The target was the catalytic domain of an L,D-transpeptidase from Burkholderiales.

Target sequence: MMELEPLHIRISVRDQTLRLAGAAQKIYYPISTARLGVGCGFGSFRTPTGLHRVRIKIGAGLPINSILAARRPTGMLLDDELQHSNPGRDWILTRILWLDGLELGINKGGLVDTLRRHIYIHGTADEASIGKPASHGCIRMRNADLVDLFDRVQNGVQVVIEA

Starting minibinder sequence: METPLQLLAKIIVNIDNPKEFKKLVKEYAKMGGSFYEDVKDLAKELKKFYKKAGSPEKLLKELLRQSTPEEREEILEGLKPFGDIYEKVQ

Computed backbone of the complex, before any changes:
């Protein structure tokens, strides 16, 4: 134990897993990334890769299934009526970990900027899809897993997204 | 079937046509299952890129330059109906 790694997140698109590692932690969560695969481009509906950090955590203290819109809590909880009334909706639930790219020209700046693309780690109503690529660019998690991850990390935590 | 990047190319071509731009952005939102308000913010970002680039052709060139070969092919396919711009960006 000469040196402990700082706490960090590793996302494997290939394996559809998110690993929280370092600081004597090693926790795996299943995830869902973009159905169309990896890509950093604006409007690509693809999951960006490379070195990132969590810039902003949103939703502390909210009940599970709290609906977020435009990065703000709505005060509403997702229920069966809302789902039936909005088929095909990609609900953003529970928490947001808003990602910021750290590699200029790859995932930061111009038309390859993860932050400006609004790429999040967030909760989903489609928990059945977790473990398979099904999103439109963001990283989806089961709502309970997301609460657990959210409570373990601080703003600034490093996130590496690998193909 | 139209891909997100094919639609994005059409959105950029029509960025100075408010009615068509709004229509295409709504189609883009539907494609992603998104709340309109979230896509509206991304559309605002796109307009900022447009103002910085100075023209649809310059914005498209920058988008193509930063795209993978697969993404580039999709963008170009979306531009084919707009022959003049399609030729200018190659």

All structures and binding effects described here were computed, and none was measured.

## Candidate 1

Following swaps of binder leucine 8 to valine, aspartate 41 to serine and leucine 46 to asparagine, predicted binding was greatly reduced. Leu8 (helix 1) and Leu46 (helix 3) had both rested against target Phe42, and Asp41 had formed a salt bridge with target Arg71. All these contacts disappeared as the binder adopted a different pose, with Val8 against target Leu36, Ser44 and Phe45, and Asn46 hydrogen-bonded to the target Gly43 backbone. Smaller or polar side chains probably suited the aromatic ring poorly. The starting design remained the current lead.

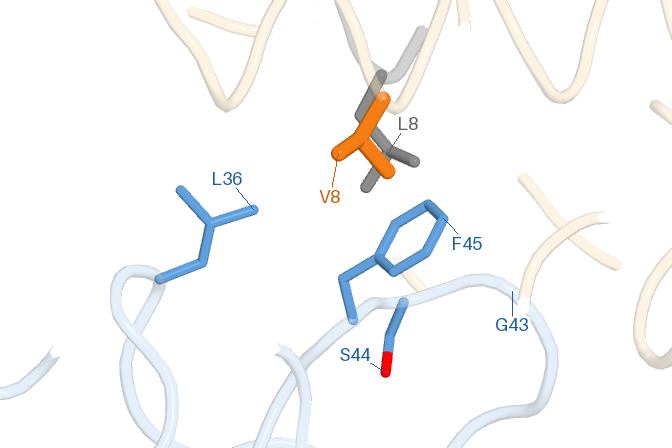
Leucine 8 to valine near target Leu36, Gly43, Ser44 and Phe45, with the old binder laid onto the new pose (old side chain gray, new orange, target residues blue). Dashes in these pictures mark polar contacts in a single prediction; the description keeps to bonds found in a majority of the models.

## Candidate 2

Changing binder leucine 42 to lysine and glutamate 70 to lysine produced tighter predicted binding than the current lead. In helix 3, Leu42 had lain against target Phe42, Arg117 and His118. Lys42 kept the latter two and hydrogen-bonded to the Arg117 backbone, as a long side chain tipped with an amine can. In helix 5, Lys70 replaced a salt bridge to target Arg46 with a like-charge approach. The contacts therefore pointed to Lys42 as the helpful swap, although neither was tested alone. Both were carried forward.

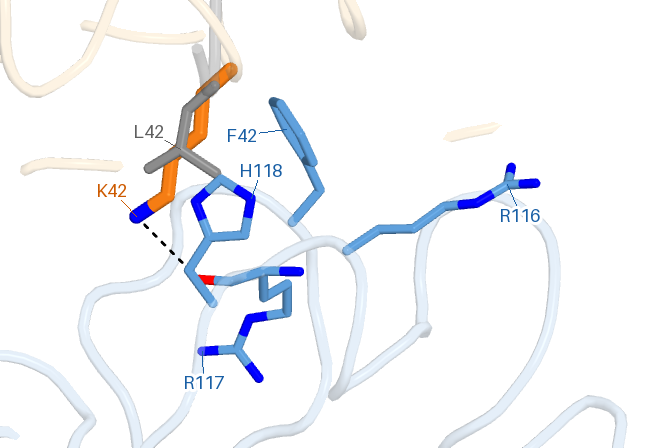
Leucine 42 to lysine, with target Phe42, Arg116, Arg117 and His118.

## Candidate 3

Per the model, swapping binder glutamate 27 to arginine and phenylalanine 35 to serine probably did not alter affinity. Position 27, in helix 2, made no lasting target contact with either charge. Phe35, in the following loop, had leaned on target Arg89, and Ser35 gave up that contact at no evident cost. Neither swap was kept.

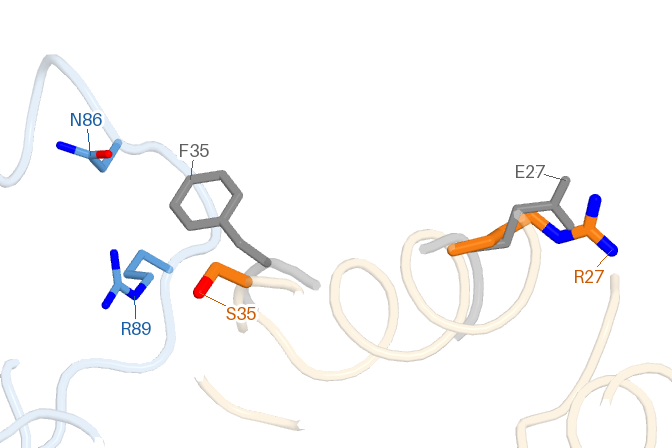
Phenylalanine 35 to serine and glutamate 27 to arginine, with target Asn86 and Arg89.

## Candidate 4

When binder leucine 5 was changed to serine and glycine 33 to glutamate, the computed verdict was impairment. Leu5, in helix 1, had sat against target Ser44, whereas Ser5 only grazed Gly43 and Ser44. In the binder loop, Glu33 preserved the backbone-to-backbone hydrogen bond with target Asp90 and added contact with His136. Thinner helix 1 packing, or an acid placed near Asp90, could have explained the decline. The current lead stood.

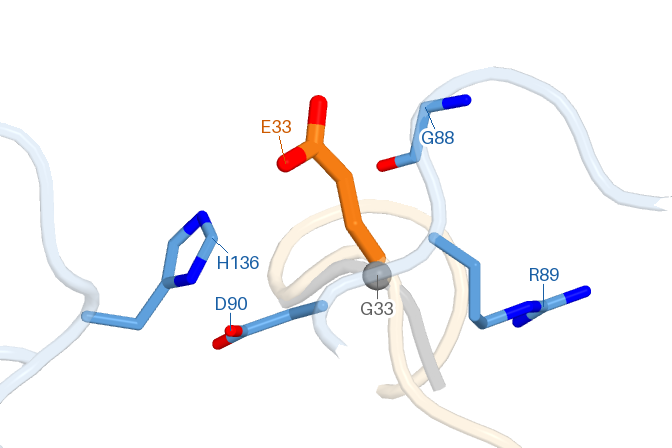
Glycine 33 to glutamate, with target Gly88, Arg89, Asp90 and His136.

## Candidate 5

The predicted binding call for binder leucine 46 to alanine, phenylalanine 49 to histidine and glutamate 62 to glycine was a loss. Ala46 scarcely reached target Phe42, and Gly62, in helix 4, all but lost target Leu111. His49, in helix 3, still met both residues but no longer Gly110. Binder Lys42 also lost its hydrogen bond. Each swap removed nonpolar surface from around target Phe42 or Leu111, a plausible cause, and none was retained.

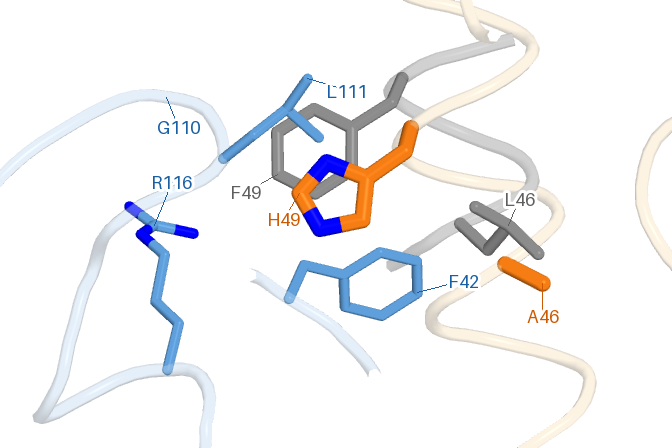
Phenylalanine 49 to histidine and leucine 46 to alanine, with target Phe42, Gly110, Leu111 and Arg116.

## Candidate 6

Following swaps of binder alanine 43 to methionine and glutamine 66 to glutamate, modelled binding was essentially unaltered. Position 43, in helix 3, had no persistent target contact before or after. Gln66, in helix 4, had hydrogen-bonded to the target Leu111 backbone and rested on Val112; the similarly shaped Glu66 kept the bond but not the packing. The current lead was unchanged.

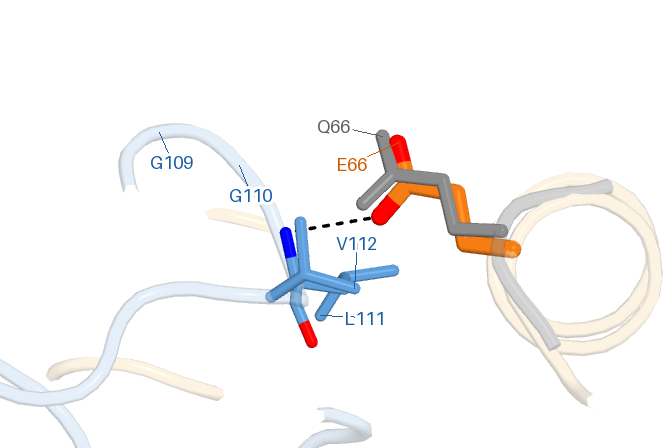
Glutamine 66 to glutamate, with target Gly109, Gly110, Leu111 and Val112.

## Candidate 7

Binder phenylalanine 35 to serine with glutamine 66 to glutamate gave predicted binding equivalent to that of the current lead. Ser35 again let go of target Arg89. This time Glu66 stayed against target Val112 and lost the hydrogen bond to Leu111, suggesting that the bond was dispensable. The pair was set aside.

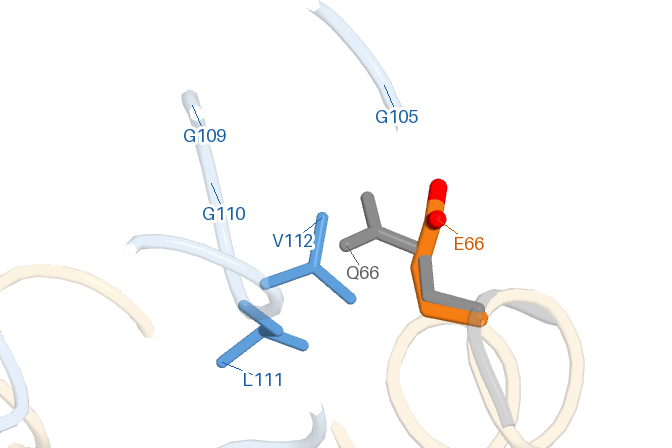
Glutamine 66 to glutamate, with target Gly105 and Gly109 through Val112.

## Candidate 8

According to the model, binder glutamate 87 to lysine probably left affinity as it was. Neither side chain engaged the target from this position in helix 6, so the reversed charge had no direct partner. The swap was not kept.

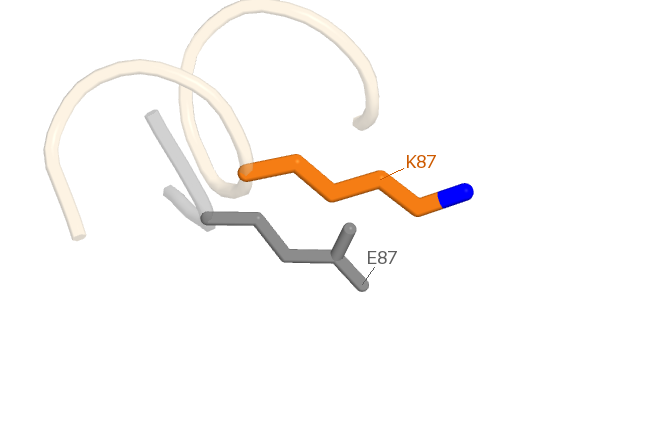
Glutamate 87 to lysine, with no target residue near enough to be drawn.

## Candidate 9

When binder phenylalanine 35 to serine was introduced alone, the computed verdict was no appreciable change. An aromatic ring can stack favorably on arginine, but this isolated swap indicated that the contact with target Arg89 contributed little. The current lead retained Phe35.

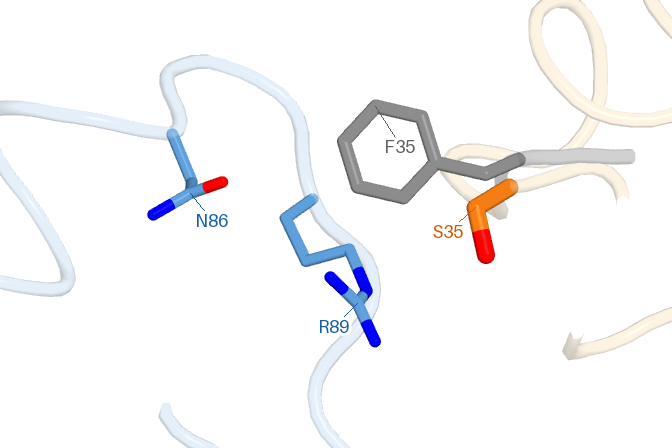
Phenylalanine 35 to serine, with target Asn86 and Arg89.

## Candidate 10

The predicted binding call for binder glutamine 66 to glutamate on its own was no change. Glu66 lay against target Val112 without the hydrogen bond to Leu111. The shared length of the two side chains seemed to matter more than their polar ends. Gln66 stayed.

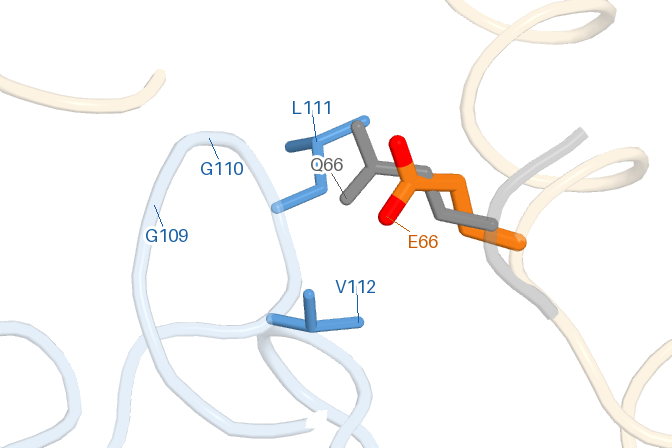
Glutamine 66 to glutamate, with target Gly109, Gly110, Leu111 and Val112.

## Candidate 11

Following swaps of binder phenylalanine 49 to tyrosine, glutamate 71 to lysine and glutamate 74 to aspartate, predicted binding fell sharply. The model could not place the binder reliably, so no new contacts could be assigned. Phe49 had nestled among target Phe42, Gly110 and Leu111. In helix 5, Glu71 had brushed the target loop around Arg46, and Glu74 had formed a salt bridge with that arginine. A hydroxyl in a nonpolar site, another positive charge near Arg46 or a shortened acid might each have contributed. All were discarded.

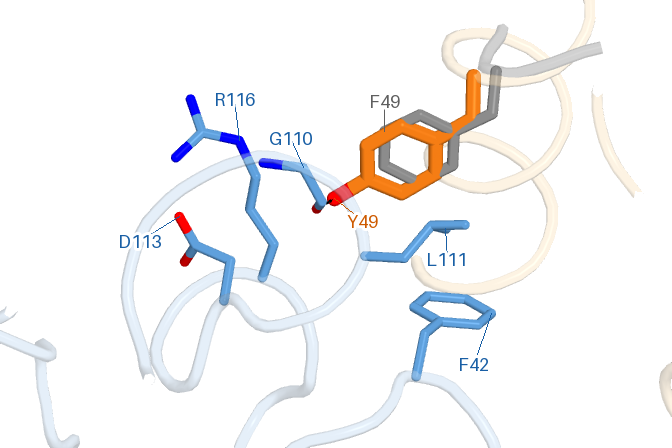
Phenylalanine 49 to tyrosine, with target Phe42, Gly110, Leu111, Asp113 and Arg116.

## Candidate 12

Binder glutamate 62 to glutamine, when compared with the current lead, produced equivalent modelled binding. Both side chains lay along target Leu111, presumably through their methylene groups, which would leave the charge unimportant. The swap was not adopted.

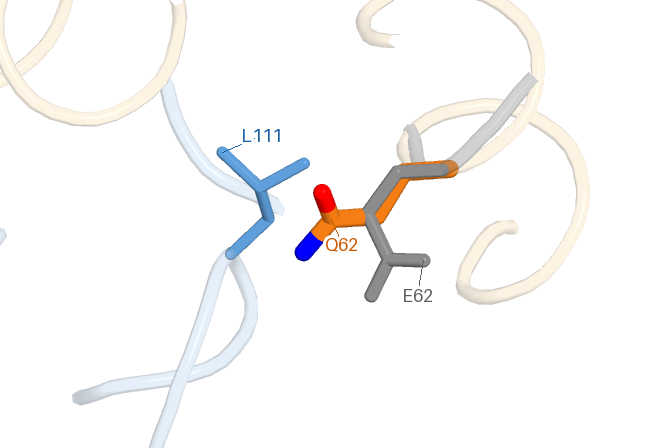
Glutamate 62 to glutamine, with target Leu111.

## Candidate 13

Per the model, binder leucine 8 to phenylalanine, aspartate 41 to leucine and leucine 59 to tyrosine probably lowered affinity substantially. Phe8 added target Gly43 to its Phe42 contact, and Tyr59, in helix 4, pressed on target Leu111, which Leu59 had only skimmed. However, Leu41 traded the salt bridge with target Arg71 for contact with Ala70. Binder Asp38 also lost its salt bridge to target Arg89, and binder Lys42 its hold on target Arg117. Added bulk apparently failed to compensate for these polar links, and the current lead stood.

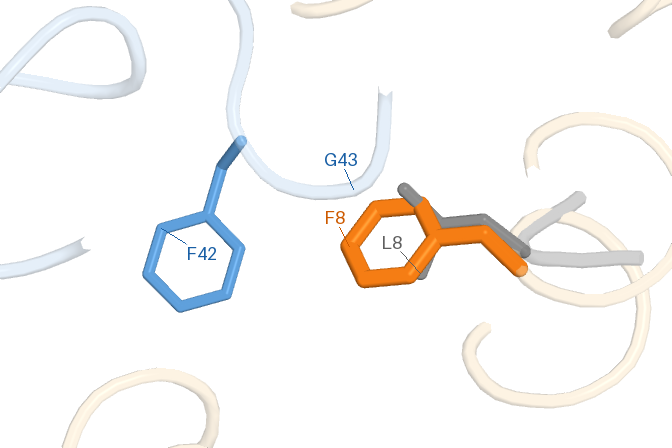
Leucine 8 to phenylalanine, with target Phe42 and Gly43.

## Candidate 14

When binder phenylalanine 35 to serine, glutamate 62 to glutamine and leucine 63 to methionine were introduced together, the computed verdict was improvement. Ser35 released target Arg89, while positions 62 and 63, in helix 4, both stayed against target Leu111. Binder Met31 gained a backbone hydrogen bond to target His136, and binder Gln66 lost its bond to Leu111. The first two swaps had each been neutral alone, suggesting that flexible Met63 fitted Leu111 better, although a combined effect was not excluded. This candidate became the current lead.

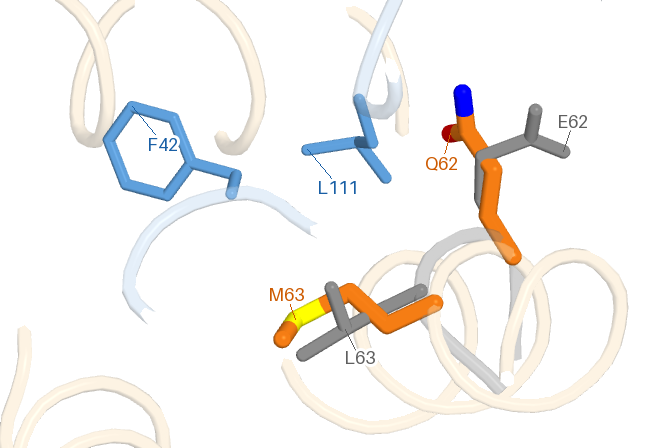
Leucine 63 to methionine and glutamate 62 to glutamine, with target Phe42 and Leu111.

## Candidate 15

The predicted binding call for binder serine 34 to methionine was a gain. In the loop before helix 3, Ser34 had made no regular target contact, and Met34 only brushed target Arg89, too little to explain the result. The effect may have been indirect: binder Glu37 now met target Ala69, binder Asp41 met target His118, and binder Asp38 exchanged its salt bridge with target Arg89 for a hydrogen bond to the Ala70 backbone. Met34 was carried forward.

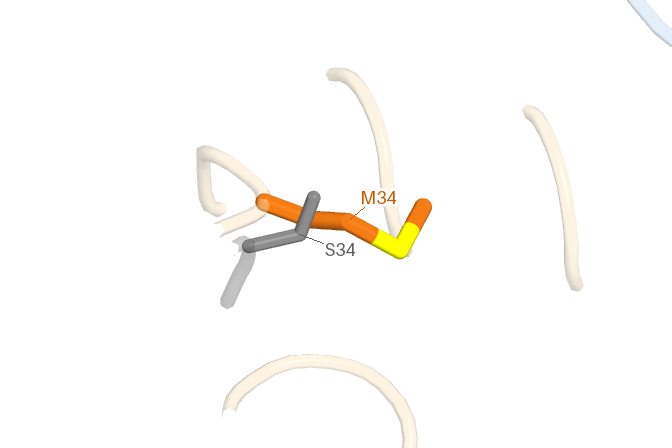
Serine 34 to methionine, with no target residue close enough to be drawn.

## Candidate 16

Following swaps of binder proline 4 to tyrosine, glycine 32 to valine and aspartate 38 to valine, predicted binding was much reduced. The pose shifted. Pro4 had fitted against target Leu36 and Phe45, but Tyr4 lay on Gly43 and Ser44. Val32, in helix 2, took over Leu36 and Phe45, and its backbone bonded to target Arg35 in place of His136. Val38 could not keep the hydrogen bond to target Ala70, and binder Leu5, Leu8 and Met31 all lost packing. Larger residues at positions 4 and 32 may have pushed the binder out of register. The swaps were dropped.

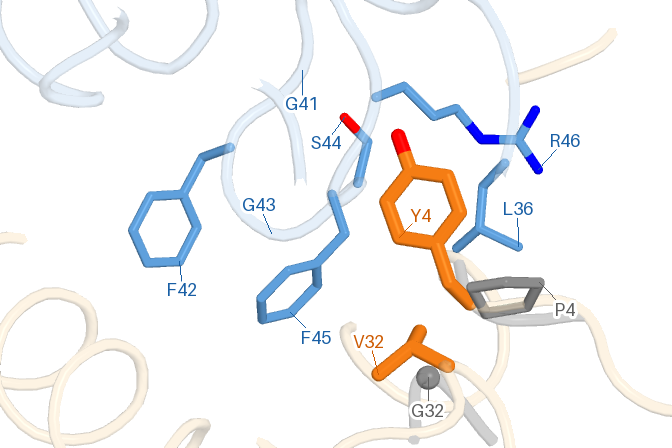
Proline 4 to tyrosine and glycine 32 to valine near target Leu36 and Gly41 through Arg46, with the old binder laid onto the new pose.

## Candidate 17

Binder alanine 43 to methionine, glutamine 62 to glutamate and glutamine 66 to glutamate produced modelled binding on a par with the current lead. Met43 again had no target partner. Both glutamates stayed against target Leu111, and Glu66 kept the backbone hydrogen bond there while losing Val112. The result argued against Gln62 having driven the gain in candidate 14. None of the swaps was kept.

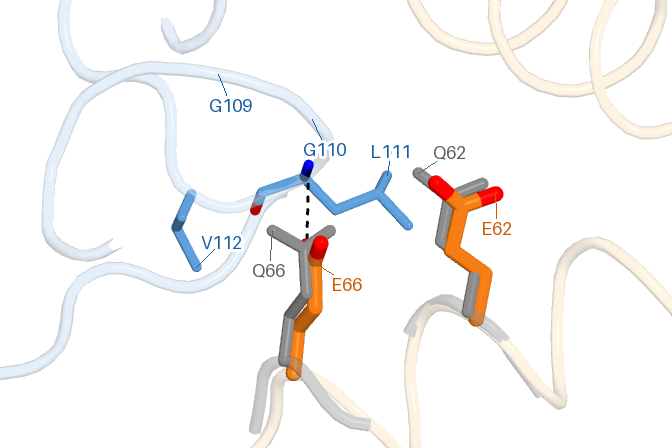
Glutamine 66 to glutamate and glutamine 62 to glutamate, with target Gly109 through Val112.

## Candidate 18

In the model, binder leucine 8 to methionine probably had no real effect on affinity. Met8 rested on target Phe42 as Leu8 had, consistent with their similar size and hydrophobicity. New hydrogen bonds from binder Gln66 and Glu71 to the target backbone at Gly109 and Gly41, respectively, brought no evident benefit. Leu8 was retained.

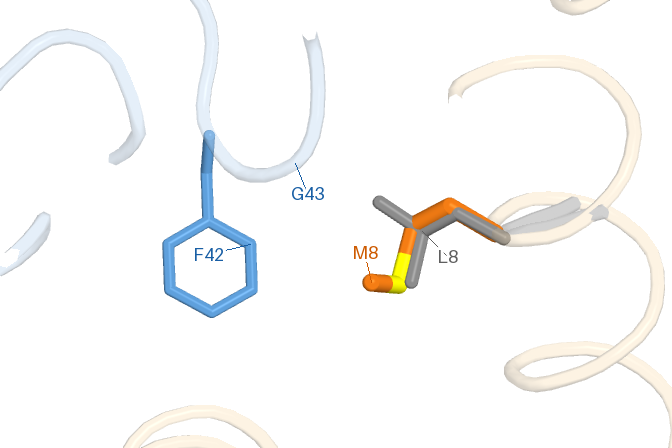
Leucine 8 to methionine, with target Phe42 and Gly43.

## Final design and target preferences

Candidate 15 was the best design overall, with far stronger predicted binding than the starting design and a reliably modelled interface. It carried Met34, Ser35, Lys42, Gln62, Met63 and Lys70.

Final sequence: METPLQLLAKIIVNIDNPKEFKKLVKEYAKMGGMSYEDVKDKAKELKKFYKKAGSPEKLLKQMLRQSTPKEREEILEGLKPFGDIYEKVQ

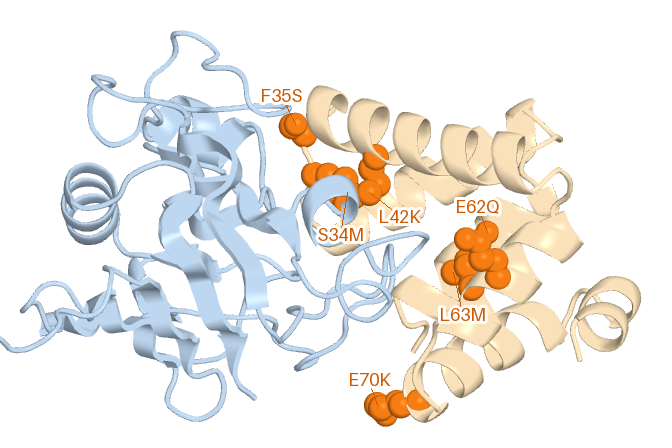
The final complex, with the target pale blue, the binder pale orange and side chains that differ from the start shown as orange spheres.

The predictions favored a nonpolar cover over target Phe42 and Leu111: leucine or methionine at binder position 8, together with Leu46, Phe49 and Met63, and either glutamate or glutamine at 62 and 66. Along target Leu36 and Gly43 to Phe45, they favored retaining binder Pro4, Leu5, Tyr28 and Met31, with binder Gly32 and Gly33 offering backbone hydrogen bonds to target His136 and Asp90.

Around this center, the preferred design paired binder Asp41, Glu45 and Glu74 with target Arg71, Arg116 and Arg46, respectively, while binder Asp38 and Lys42 reached the target backbone at Ala70 and Arg117. Methionine was favored over serine at binder position 34 despite little direct contact, and positions 27, 35, 43 and 87 tolerated the swaps tried.

The predictions disfavored combinations that shrank or added polarity to the cover over target Phe42, enlarged binder positions 4 and 32, or replaced Asp38 or Asp41 or shortened Glu74. Because those swaps were always made in groups, their individual costs remained unresolved.